This report concerns an XRE family transcriptional regulator from uncultured *Granulicatella* sp., and an antibody Fv whose heavy and light variable domains are called HC and LC.

Target: MIANVKLIEEVLKKYSAYKIGKETGISYSTVNDWKKGITSVYGMKLEYAIKLTEYAIQEKVEVEEN

Starting design, HC and LC: VH: QVQLQESGPGLVKPSETLSLTCTVSGGSISRSYHLWGWIRQPPGKGLEWIGSILVGVSTYYNPSLKSRVTISVDTSKNQFSLKMNSMTAADTAVYYCARLLLGGLPNIKYTGKDDESYWGQGTLVTVSS VL: QSALTQPPSVSGAPGQRVAISCTGSSANIGAGYYVHWYQQLPRTAPKLLIYGNSNRASGVPDRFSGSQSGTSASLVITGLQPEDEADYFCQSYDSSTDSFVFGTGTKVTVL

This is the structural model for those sequences.
Amino acid sequence: MIANVKLIEEVLKKYSAYKIGKETGISYSTVNDWKKGITSVYGMKLEYAIKLTEYAIQEKVEVEEN
Amino acid sequence: QVQLQESGPGLVKPSETLSLTCTVSGGSISRSYHLWGWIRQPPGKGLEWIGSILVGVSTYYNPSLKSRVTISVDTSKNQFSLKMNSMTAADTAVYYCARLLLGGLPNIKYTGKDDESYWGQGTLVTVSS
Amino acid sequence: QSALTQPPSVSGAPGQRVAISCTGSSANIGAGYYVHWYQQLPRTAPKLLIYGNSNRASGVPDRFSGSQSGTSASLVITGLQPEDEADYFCQSYDSSTDSFVFGTGTKVTVL
């Protein structure tokens, strides 16, 4: 199980693009493209990886282990 | 307690490839939410970030080194590695592996249970014929 | 390639206050990205001292403090002690290069 990928996927699932954008400063359209599957979370810029991972940890997003 | 240890050759000939491995104990690299990175320090000089891996997501590199650096992971051995091609005398440095903090914007406080950064002891790599 | 600029050295007598500046740009500190500080004692690996601009790492005495304003950050050591003689590096994220950057380093000398 790779915790980083699952954490990012779970935070994108749990919160609206508006809330994520407001809290992280990532543009609404960028977040929405991830949620719609238009843009892959694999290979995201370091900026986005930092912001999403820290936001998910701050919000105590849980990741199932499978 | 998380511990990191670098291993690899201390002497590399010019134009050859450096290969270093960081072995992590006391924690799992695949189950953590941290960046695992390589940093170097020429003798008597400052720190230079080489690159980092967010396991399963992406690998990030210093733009000035990107063309000759590869960072990879072996989760079954709990190790991550650095390869650096085309070594020159200017690449002589102490090489560190580290678990780095992510960082972020001031309004997003890092509140994870690990507010610590861990570094290996460092390994001197000399590039000499 | 980009670095955060620090003075090469600062010095003070025991008990005094020293300050180390870390000057960045609108692409890093000025954009609001956190500054972390590392202490490197002679012949040792760097050790996290301050994270997220102003939070002390575990076990760091309260005579160390960090702050950020505009495009710069500052590390202040009050009550300077001989064991504080070390190199100090700041670190941030730079959006123009999508990379981590370290400061140029400051040697603190205790007189």
């Amino acid at each position: 199980m790779i915790a980083n990928v699952k954490l990012i996927e779970e935070v994108l699932k749990k919160y609206s693009a508006y809330k994520i954008g407001k809290e992280t400063g990532i543009s609404y359209s960028t977040v929405n493209d991830w949620k719609k599957g238009i843009t892959s979370v694999y290979g995201m810029k370091l900026e986005y990886a930092i912001k999403l991972t820290e936001y998910a940890i701050q919000e105590k997003v849980e990741v199932e282990e499978n | 307690q998380v511990q990191l240890q670098e291993s690899g050759p201390g002497l590399v000939k010019p134009s050859e490839t450096l290969s270093l491995t960081c072995t992590v104990s006391g924690g799992s690299i695949s189950r953590s939410y941290h960046l695992w990175g390589w940093i170097r320090q020429p003798p008597g000089k400052g720190l230079e970030w080489i690159g980092s891996i967010l396991v399963g997501v992406s690998t990030y590199y210093n733009p000035s080194l990107k063309s000759r650096v590869t960072i990879s992971v072996d989760t079954s051995k709990n190790q991550f590695s650095l390869k650096m091609n085309s070594m020159t005398a200017a690449d002589t440095a102490v090489y560190y592996c580290a678990r780095l903090l992510l960082g972020g914007l001031p309004n997003i406080k890092y509140t994870g249970k690990d507010d610590e950064s861990y570094w290996g002891q460092g390994t001197l790599v000399t590039v000499s014929s | 390639q980009s670095a955060l600029t620090q003075p090469p050295s600062v010095s003070g007598a025991p008990g005094q206050r020293v300050a180390i500046s870390c000057t960045g740009s609108s692409a890093n500190i000025g954009a609001g990205y956190y500054v972390h500080w590392y202490q490197q004692l002679p012949r040792t690996a760097p050790k996290l001292l301050i994270y997220g601009n102003s939070n002390r790492a575990s076990g760091v005495p309260d005579r160390f403090s960090g702050s950020q304003s505009g495009t710069s950050a500052s590390l202040v050591i009050t009550g300077l002690q001989p064991e504080d003689e070390a190199d100090y590096f700041c670190q941030s994220y730079d959006s123009s290069t999508d990379s981590f950057v370290f400061g140029t380093g400051t040697k603190v000398t205790v007189l």

Structures and outcomes alike are computed, not measured: each effect comes from comparing the interface scores a structure prediction model gives, and whether any design really binds is unknown. Residues are numbered sequentially along each chain.

## Round 1: HC L101P / LC D98A

The template is the starting design. In the HC, L101 in CDR-H3 has no steady contact with the target. In the LC, D98 in CDR-L3 packs against the target's K45 and L46, and its side chain hydrogen-bonds to the backbone of L46 and E47. The double swap is expected to be a much weaker binder, and the template stands. Neither new residue is placed with confidence. Alanine cannot make the aspartate's side-chain hydrogen bonds, which probably contributes, though P101 may matter too.

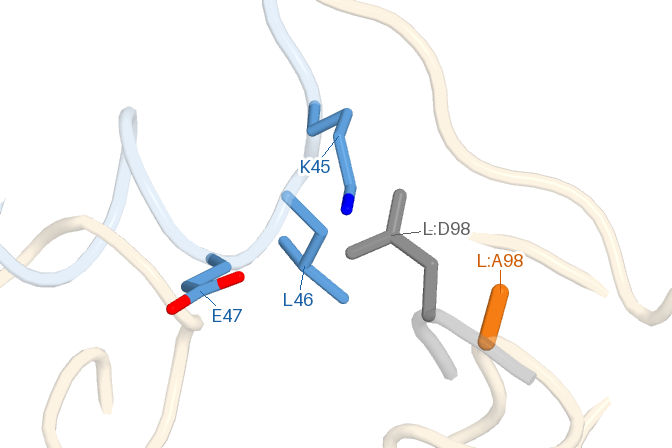
LC D98A beside the target's K45, L46 and E47, with the old side chain gray, the new one orange and the target's residues blue. In every panel, a dashed line is a polar contact in that particular model; some don't hold up in repeat predictions, and the text doesn't count them.

## Round 2: HC S30L / HC G103R

HC S30, in CDR-H1, pairs backbone to backbone with the target's A3. HC G103, in CDR-H3, lies close to the target's I50 and E54 with only marginal contact. Together, these swaps are predicted to be strongly deleterious, so the template is unchanged. The model gives no reliable position for L30 or R103. Arginine is far bulkier than glycine, and a crowded CDR-H3 is one possible reason.

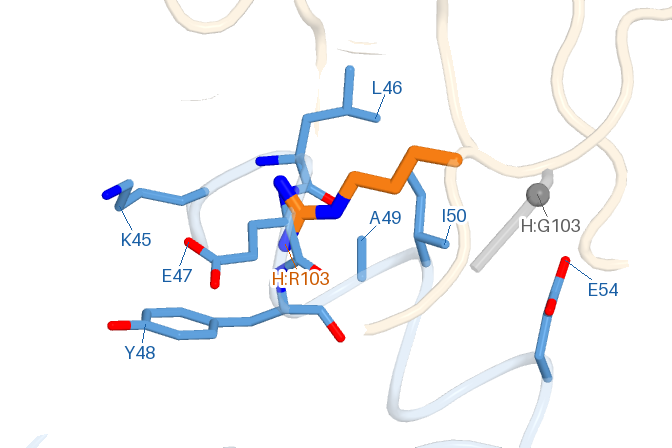
HC G103R near target residues including E47, I50 and E54.

## Round 3: LC S99N / LC F100W

Both positions are in CDR-L3. LC S99 only grazes the target's L46, while LC F100 packs on the target's L46 and I50. The pair makes a far poorer predicted binder and is not carried forward. Where N99 and W100 would sit is uncertain. Tryptophan keeps the aromatic character but is larger than phenylalanine, so a size mismatch may be involved; S99N could equally be at fault.

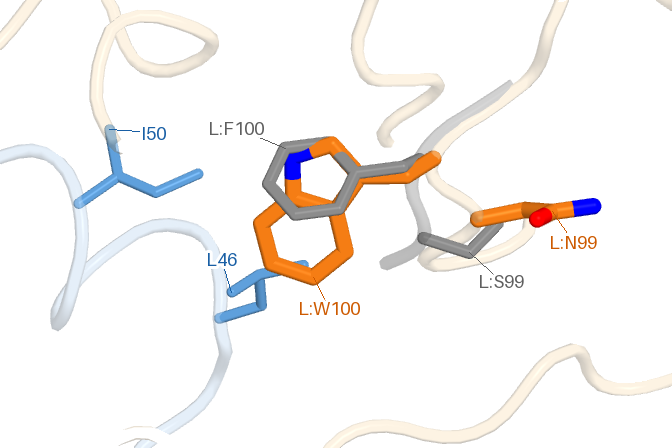
LC F100W and LC S99N, with the target's L46 and I50.

## Round 4: HC S58N / HC L105N

HC S58, in CDR-H2, packs on the target's G43, and HC L105, in CDR-H3, packs on the target's K51. With both changed to asparagine, the design is expected to be a much weaker binder, and the template remains. Neither asparagine is modelled dependably. L105N trades a greasy side chain for a polar one, which may cost packing against the carbon chain of K51, but the round does not separate the two swaps.

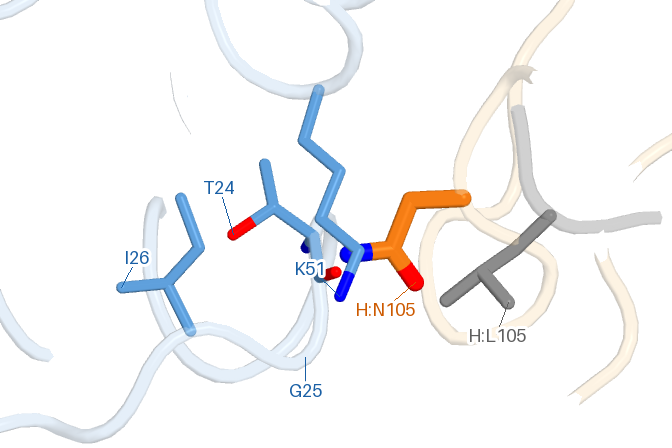
HC L105N, with the target's T24, G25, I26 and K51.

## Round 5: LC Y93W / LC F100Y

Two CDR-L3 aromatics are exchanged for other aromatics. LC Y93 packs on the target's L46, E47 and I50; LC F100 shares L46 and I50 with it. This combination is predicted to be deleterious, by a large margin, and the template holds. The model is unsure of both new side chains. Since aromaticity is kept throughout, the change in size at 93 or the added hydroxyl at 100 is the likelier source of trouble.

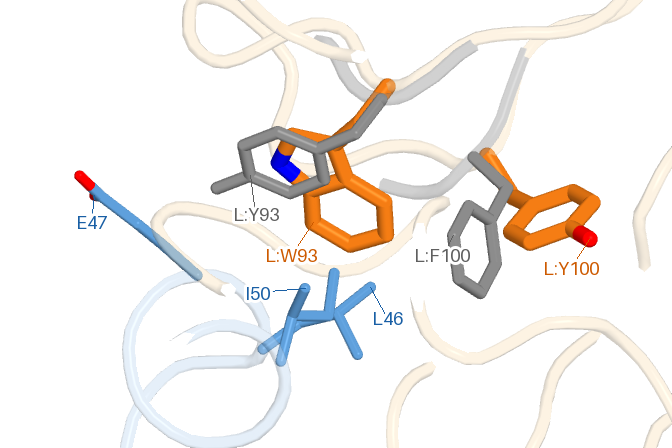
LC Y93W and LC F100Y facing the target's L46, E47 and I50.

## Round 6: HC R31I / LC D98A

HC R31, in CDR-H1, forms a salt bridge with the target's E65. LC D98 packs on the target's K45 and L46 and bonds through its side chain to the backbone of L46 and E47. Losing both residues gives a far poorer predicted binder, so neither swap is kept. I31 and A98 both lack a trustworthy placement. Isoleucine has no charge to offer E65, and alanine no acid group, so either loss could plausibly contribute.

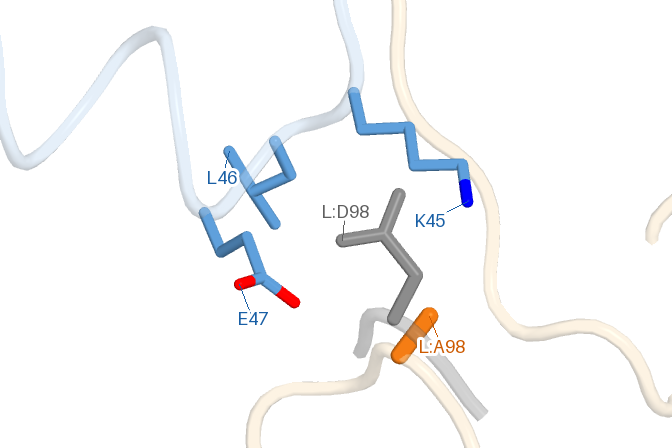
LC D98A and the target's K45, L46 and E47.

## Round 7: HC Y110P / LC F100G

HC Y110, in CDR-H3, makes only a marginal contact with the target's E54. LC F100 packs on the target's L46 and I50. The result is expected to be a much weaker binder than the template, which is retained. Neither P110 nor G100 has a settled position. Glycine has no side chain to cover L46 and I50, a likely part of the loss, although proline also restricts the HC loop.

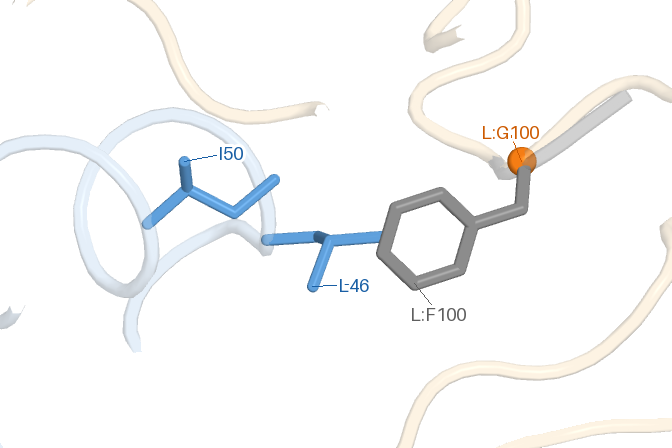
LC F100G at the target's L46 and I50.

## Round 8: HC Y110F / HC G112D

Both swaps are in CDR-H3. HC Y110 touches the target's E54 only lightly, and HC G112 has no steady target contact. The pair is predicted to be deleterious, though less severely than a large loss, and the template stays. Neither F110 nor D112 is placed confidently. The contacts do not explain the result; the new charge at 112 might disturb the loop, but that is a guess.

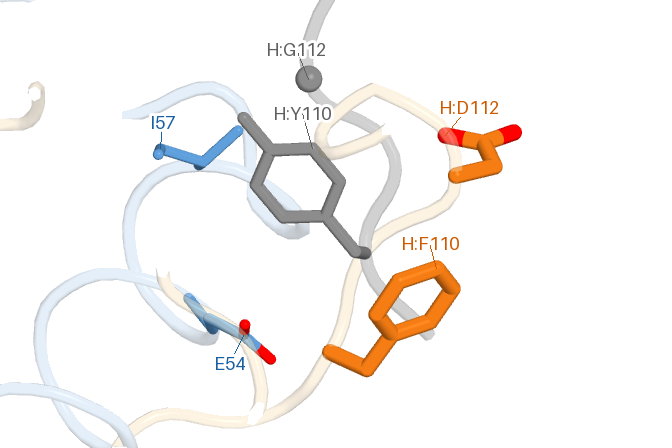
HC Y110F and HC G112D, with the target's E54 and I57.

## Round 9: HC G103P / LC Y93W

HC G103 sits at the edge of contact with the target's I50 and E54, while LC Y93 packs on L46, E47 and I50 of the target. Changing both gives a far poorer predicted binder, and the template is kept. The model cannot settle P103 or W93. Proline is much more rigid than glycine, which may upset CDR-H3, but the larger aromatic in the LC could also be to blame.

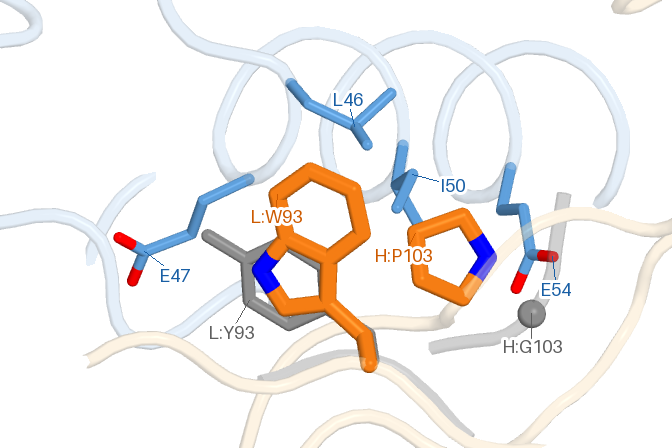
LC Y93W and HC G103P near the target's L46, E47, I50 and E54.

## Round 10: HC Y33F / HC L102W

HC Y33, in CDR-H1, packs on the target's A3, L7 and I57. HC L102, in CDR-H3, packs on the target's I50, T53 and E54. This round is predicted to be strongly deleterious, leaving the template as it was. F33 and W102 both lack a dependable pose. Y33F removes just a hydroxyl, whereas L102W adds considerable bulk, so crowding at 102 is a reasonable but unproven suspect.

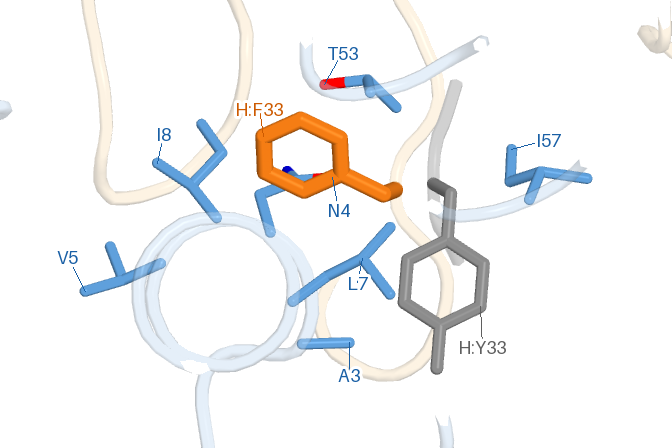
HC Y33F among target residues including A3, L7 and I57.

## Round 11: HC S30E / LC Y33W

HC S30 pairs backbone to backbone with the target's A3. LC Y33, in CDR-L1, packs on the target's K51. The double swap is a better predicted binder and becomes the template. E30 keeps the backbone bond to A3 and adds packing on I2; W33 keeps K51 and also reaches E47 and I50. Tryptophan's larger aromatic surface probably helps it cover more of the target, but the share owed to each swap is unknown.

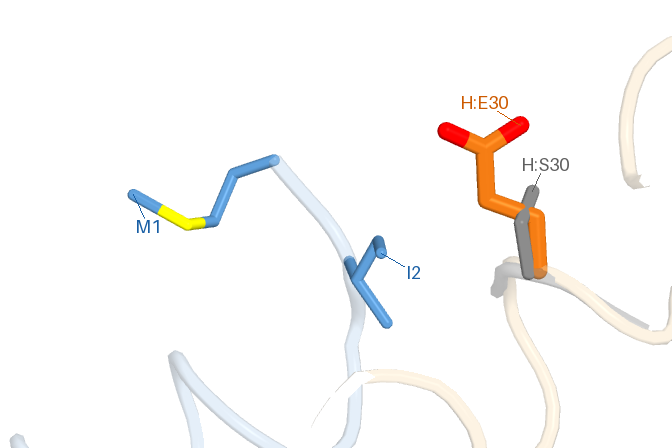
HC S30E with the target's M1 and I2.

## Round 12: HC G27V / HC S32G

Both swaps are in CDR-H1. HC G27 has no steady target contact, and HC S32 lightly touches the target's A3 and N4. Against the new template, the pair is expected to be a weaker binder and is dropped. V27 still contacts nothing steadily, G32 keeps only a slight touch on N4, and neighboring E30 loses both its packing on I2 and its backbone bond to A3. A more flexible glycine at 32 may loosen this loop.

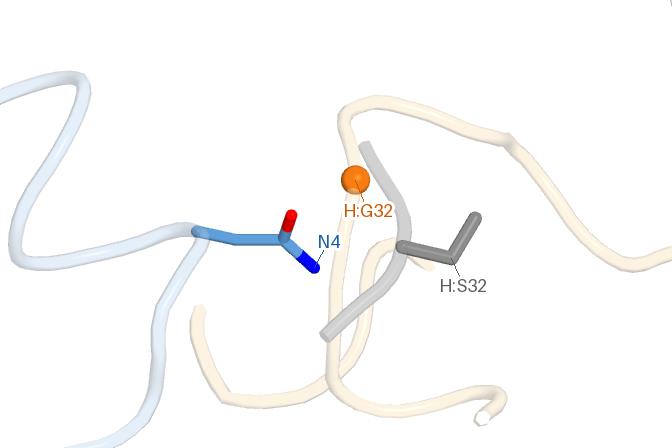
HC S32G next to the target's N4.

## Round 13: HC E30I / HC V57I

HC E30 packs on the target's I2 and pairs backbone to backbone with A3. HC V57, in CDR-H2, packs on the target's N4, V5 and I8 and pairs the same way with G43. Together the swaps are predicted to be beneficial, and this design is the template from here. Both isoleucines keep the contacts they inherit, though HC V55 no longer packs on I2. Extra greasy surface beside I2, V5 and I8 is a plausible reason.

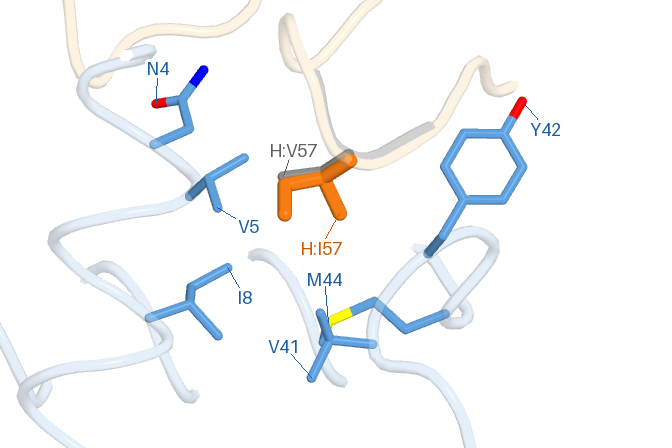
HC V57I with target residues including N4, V5 and I8.

## Round 14: HC G56H / LC F100L

HC G56, in CDR-H2, brushes the target's I2, V5 and Y42. LC F100 packs on the target's L46 and I50. The combination makes a far poorer predicted binder, and the template survives. H56 gains packing on I2, but L100 holds only L46, and HC L102 exchanges its contact with E54 for one with I50. Leucine lacks phenylalanine's flat aromatic ring, which may explain the lost reach to I50.

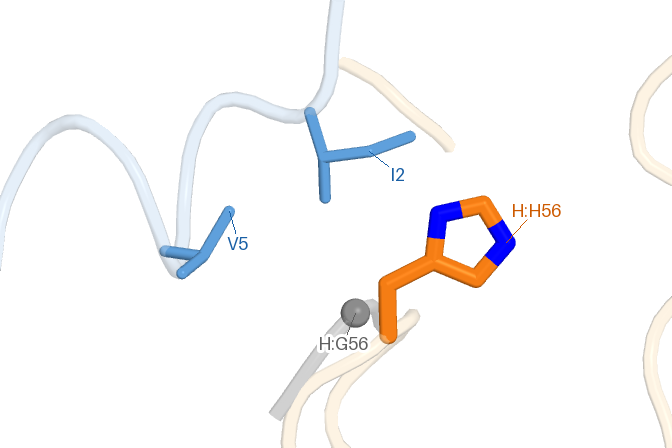
HC G56H with the target's I2 and V5.

## Round 15: HC L35Y / LC Y93N

HC L35, in CDR-H1, and LC Y93 both pack on the target's L46; Y93 also covers E47 and I50. With both replaced, the design is expected to be a much weaker binder, and the template does not move. Y35 and N93 are not confidently positioned. Asparagine is small and polar where an aromatic had been packing on leucine and isoleucine, a likely cost, while L35Y adds bulk of its own.

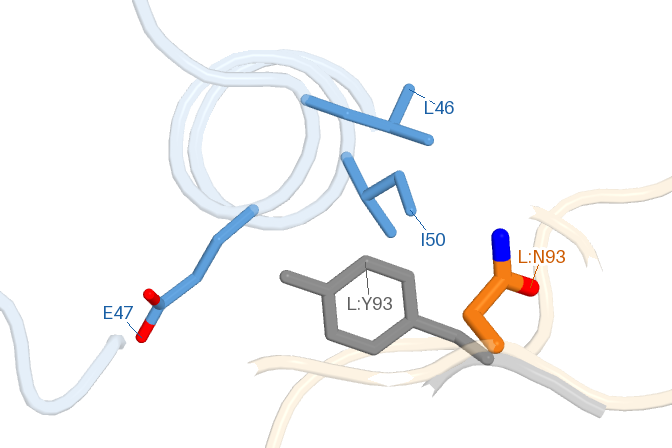
LC Y93N facing the target's L46, E47 and I50.

## Round 16: HC I30F / HC S32Y

HC I30 packs on the target's I2 and pairs through its backbone with A3; HC S32 lightly touches A3 and N4. The two aromatics are predicted to be strongly deleterious, so the template is retained. Y32 does pack on A3, N4 and L7, but F30 keeps only a faint touch on A3, and HC Y33 gives up its packing on A3. Two bulky rings probably crowd this loop, so new contacts come at the expense of old ones.

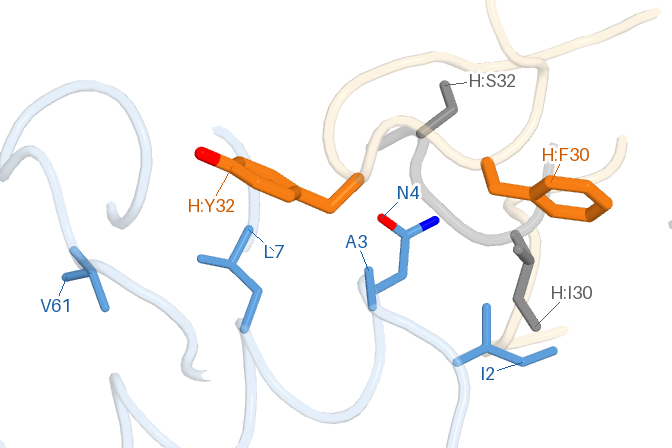
HC S32Y and HC I30F around target residues including I2, A3, N4 and L7.

## Round 17: HC S58L / HC L102N

HC S58 packs on the target's G43, and HC L102 now packs on the target's T53 and E54. Swapping both yields a far poorer predicted binder; the template is unaffected. Neither L58 nor N102 has a reliable placement. Leucine is much larger than serine beside G43, and asparagine is more polar than leucine at 102, so either change could be responsible.

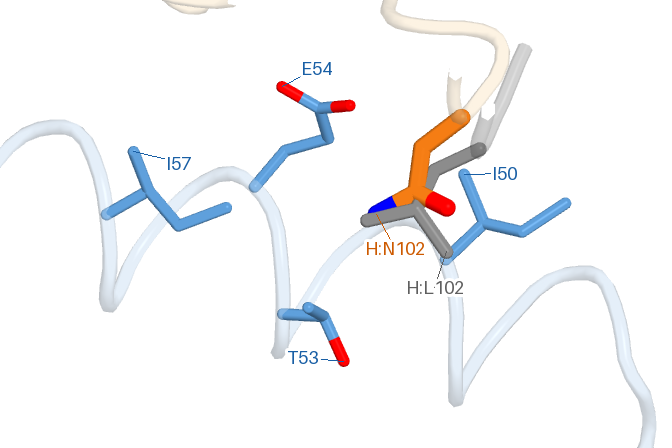
HC L102N with the target's I50, T53, E54 and I57.

## Round 18: HC I57V / HC K109N

HC I57 packs on the target's N4, V5 and I8 and pairs backbone to backbone with G43. HC K109, in CDR-H3, bonds through its own backbone to the target's Q58. The pair is a poorer predicted binder, and the template stands. All of these contacts persist, so they do not explain the drop. Valine's slightly smaller greasy surface and the lost lysine charge are both candidates.

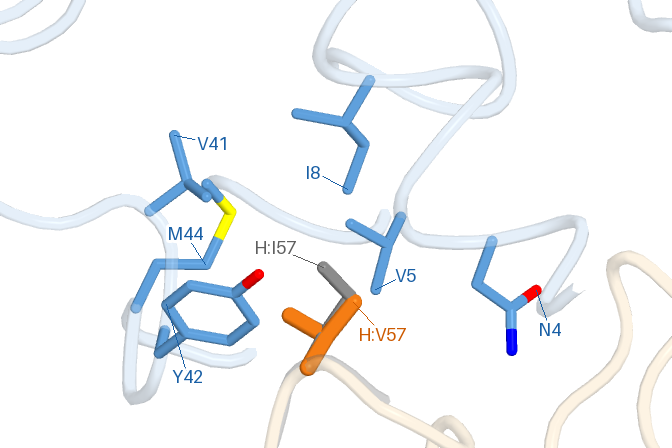
HC I57V with target residues including N4, V5 and I8.

## The best design

The best design is the template from round 13, carrying HC S30I, HC V57I and LC Y33W. It is expected to be a much stronger binder than the start, with moderate confidence in its modelled interface.

Best design, HC and LC: VH: QVQLQESGPGLVKPSETLSLTCTVSGGSIIRSYHLWGWIRQPPGKGLEWIGSILVGISTYYNPSLKSRVTISVDTSKNQFSLKMNSMTAADTAVYYCARLLLGGLPNIKYTGKDDESYWGQGTLVTVSS VL: QSALTQPPSVSGAPGQRVAISCTGSSANIGAGWYVHWYQQLPRTAPKLLIYGNSNRASGVPDRFSGSQSGTSASLVITGLQPEDEADYFCQSYDSSTDSFVFGTGTKVTVL

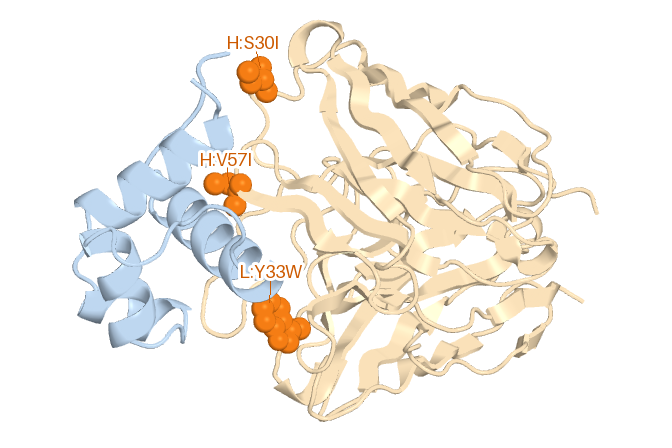
The whole final complex, with the target pale blue, the binder pale orange, and the side chains that differ from the start as orange spheres.

## What this target wants from a binder

The predictions favor a greasy, aromatic LC surface over the target's L46 and I50. Keep tyrosine at LC 93 and phenylalanine at LC 100: every replacement tried there falls in a much weaker design, close aromatic relatives included. Tryptophan at LC 33 belongs to the improved designs and spans E47, I50 and K51. Aspartate at LC 98 looks worth keeping for its bonds to the L46 and E47 backbone, since both designs with alanine there fare far worse.

On the HC, the predictions favor medium-sized greasy side chains at 30 and 57, beside the target's I2, V5 and I8, with isoleucine at both in the best design. Glutamate at 30 also appears in an improved design, so that site is not strictly greasy. Leucine at HC 102 and 105, serine at 58 and tyrosine at 33 are best left alone. So is glycine at 103, where both arginine and proline accompany large losses.

What to avoid, then, is extra bulk in CDR-H1 and CDR-H3, and polar or shortened side chains over L46 and I50. Every round joins two swaps, so each of these lessons remains a likely reading that single swaps would need to test.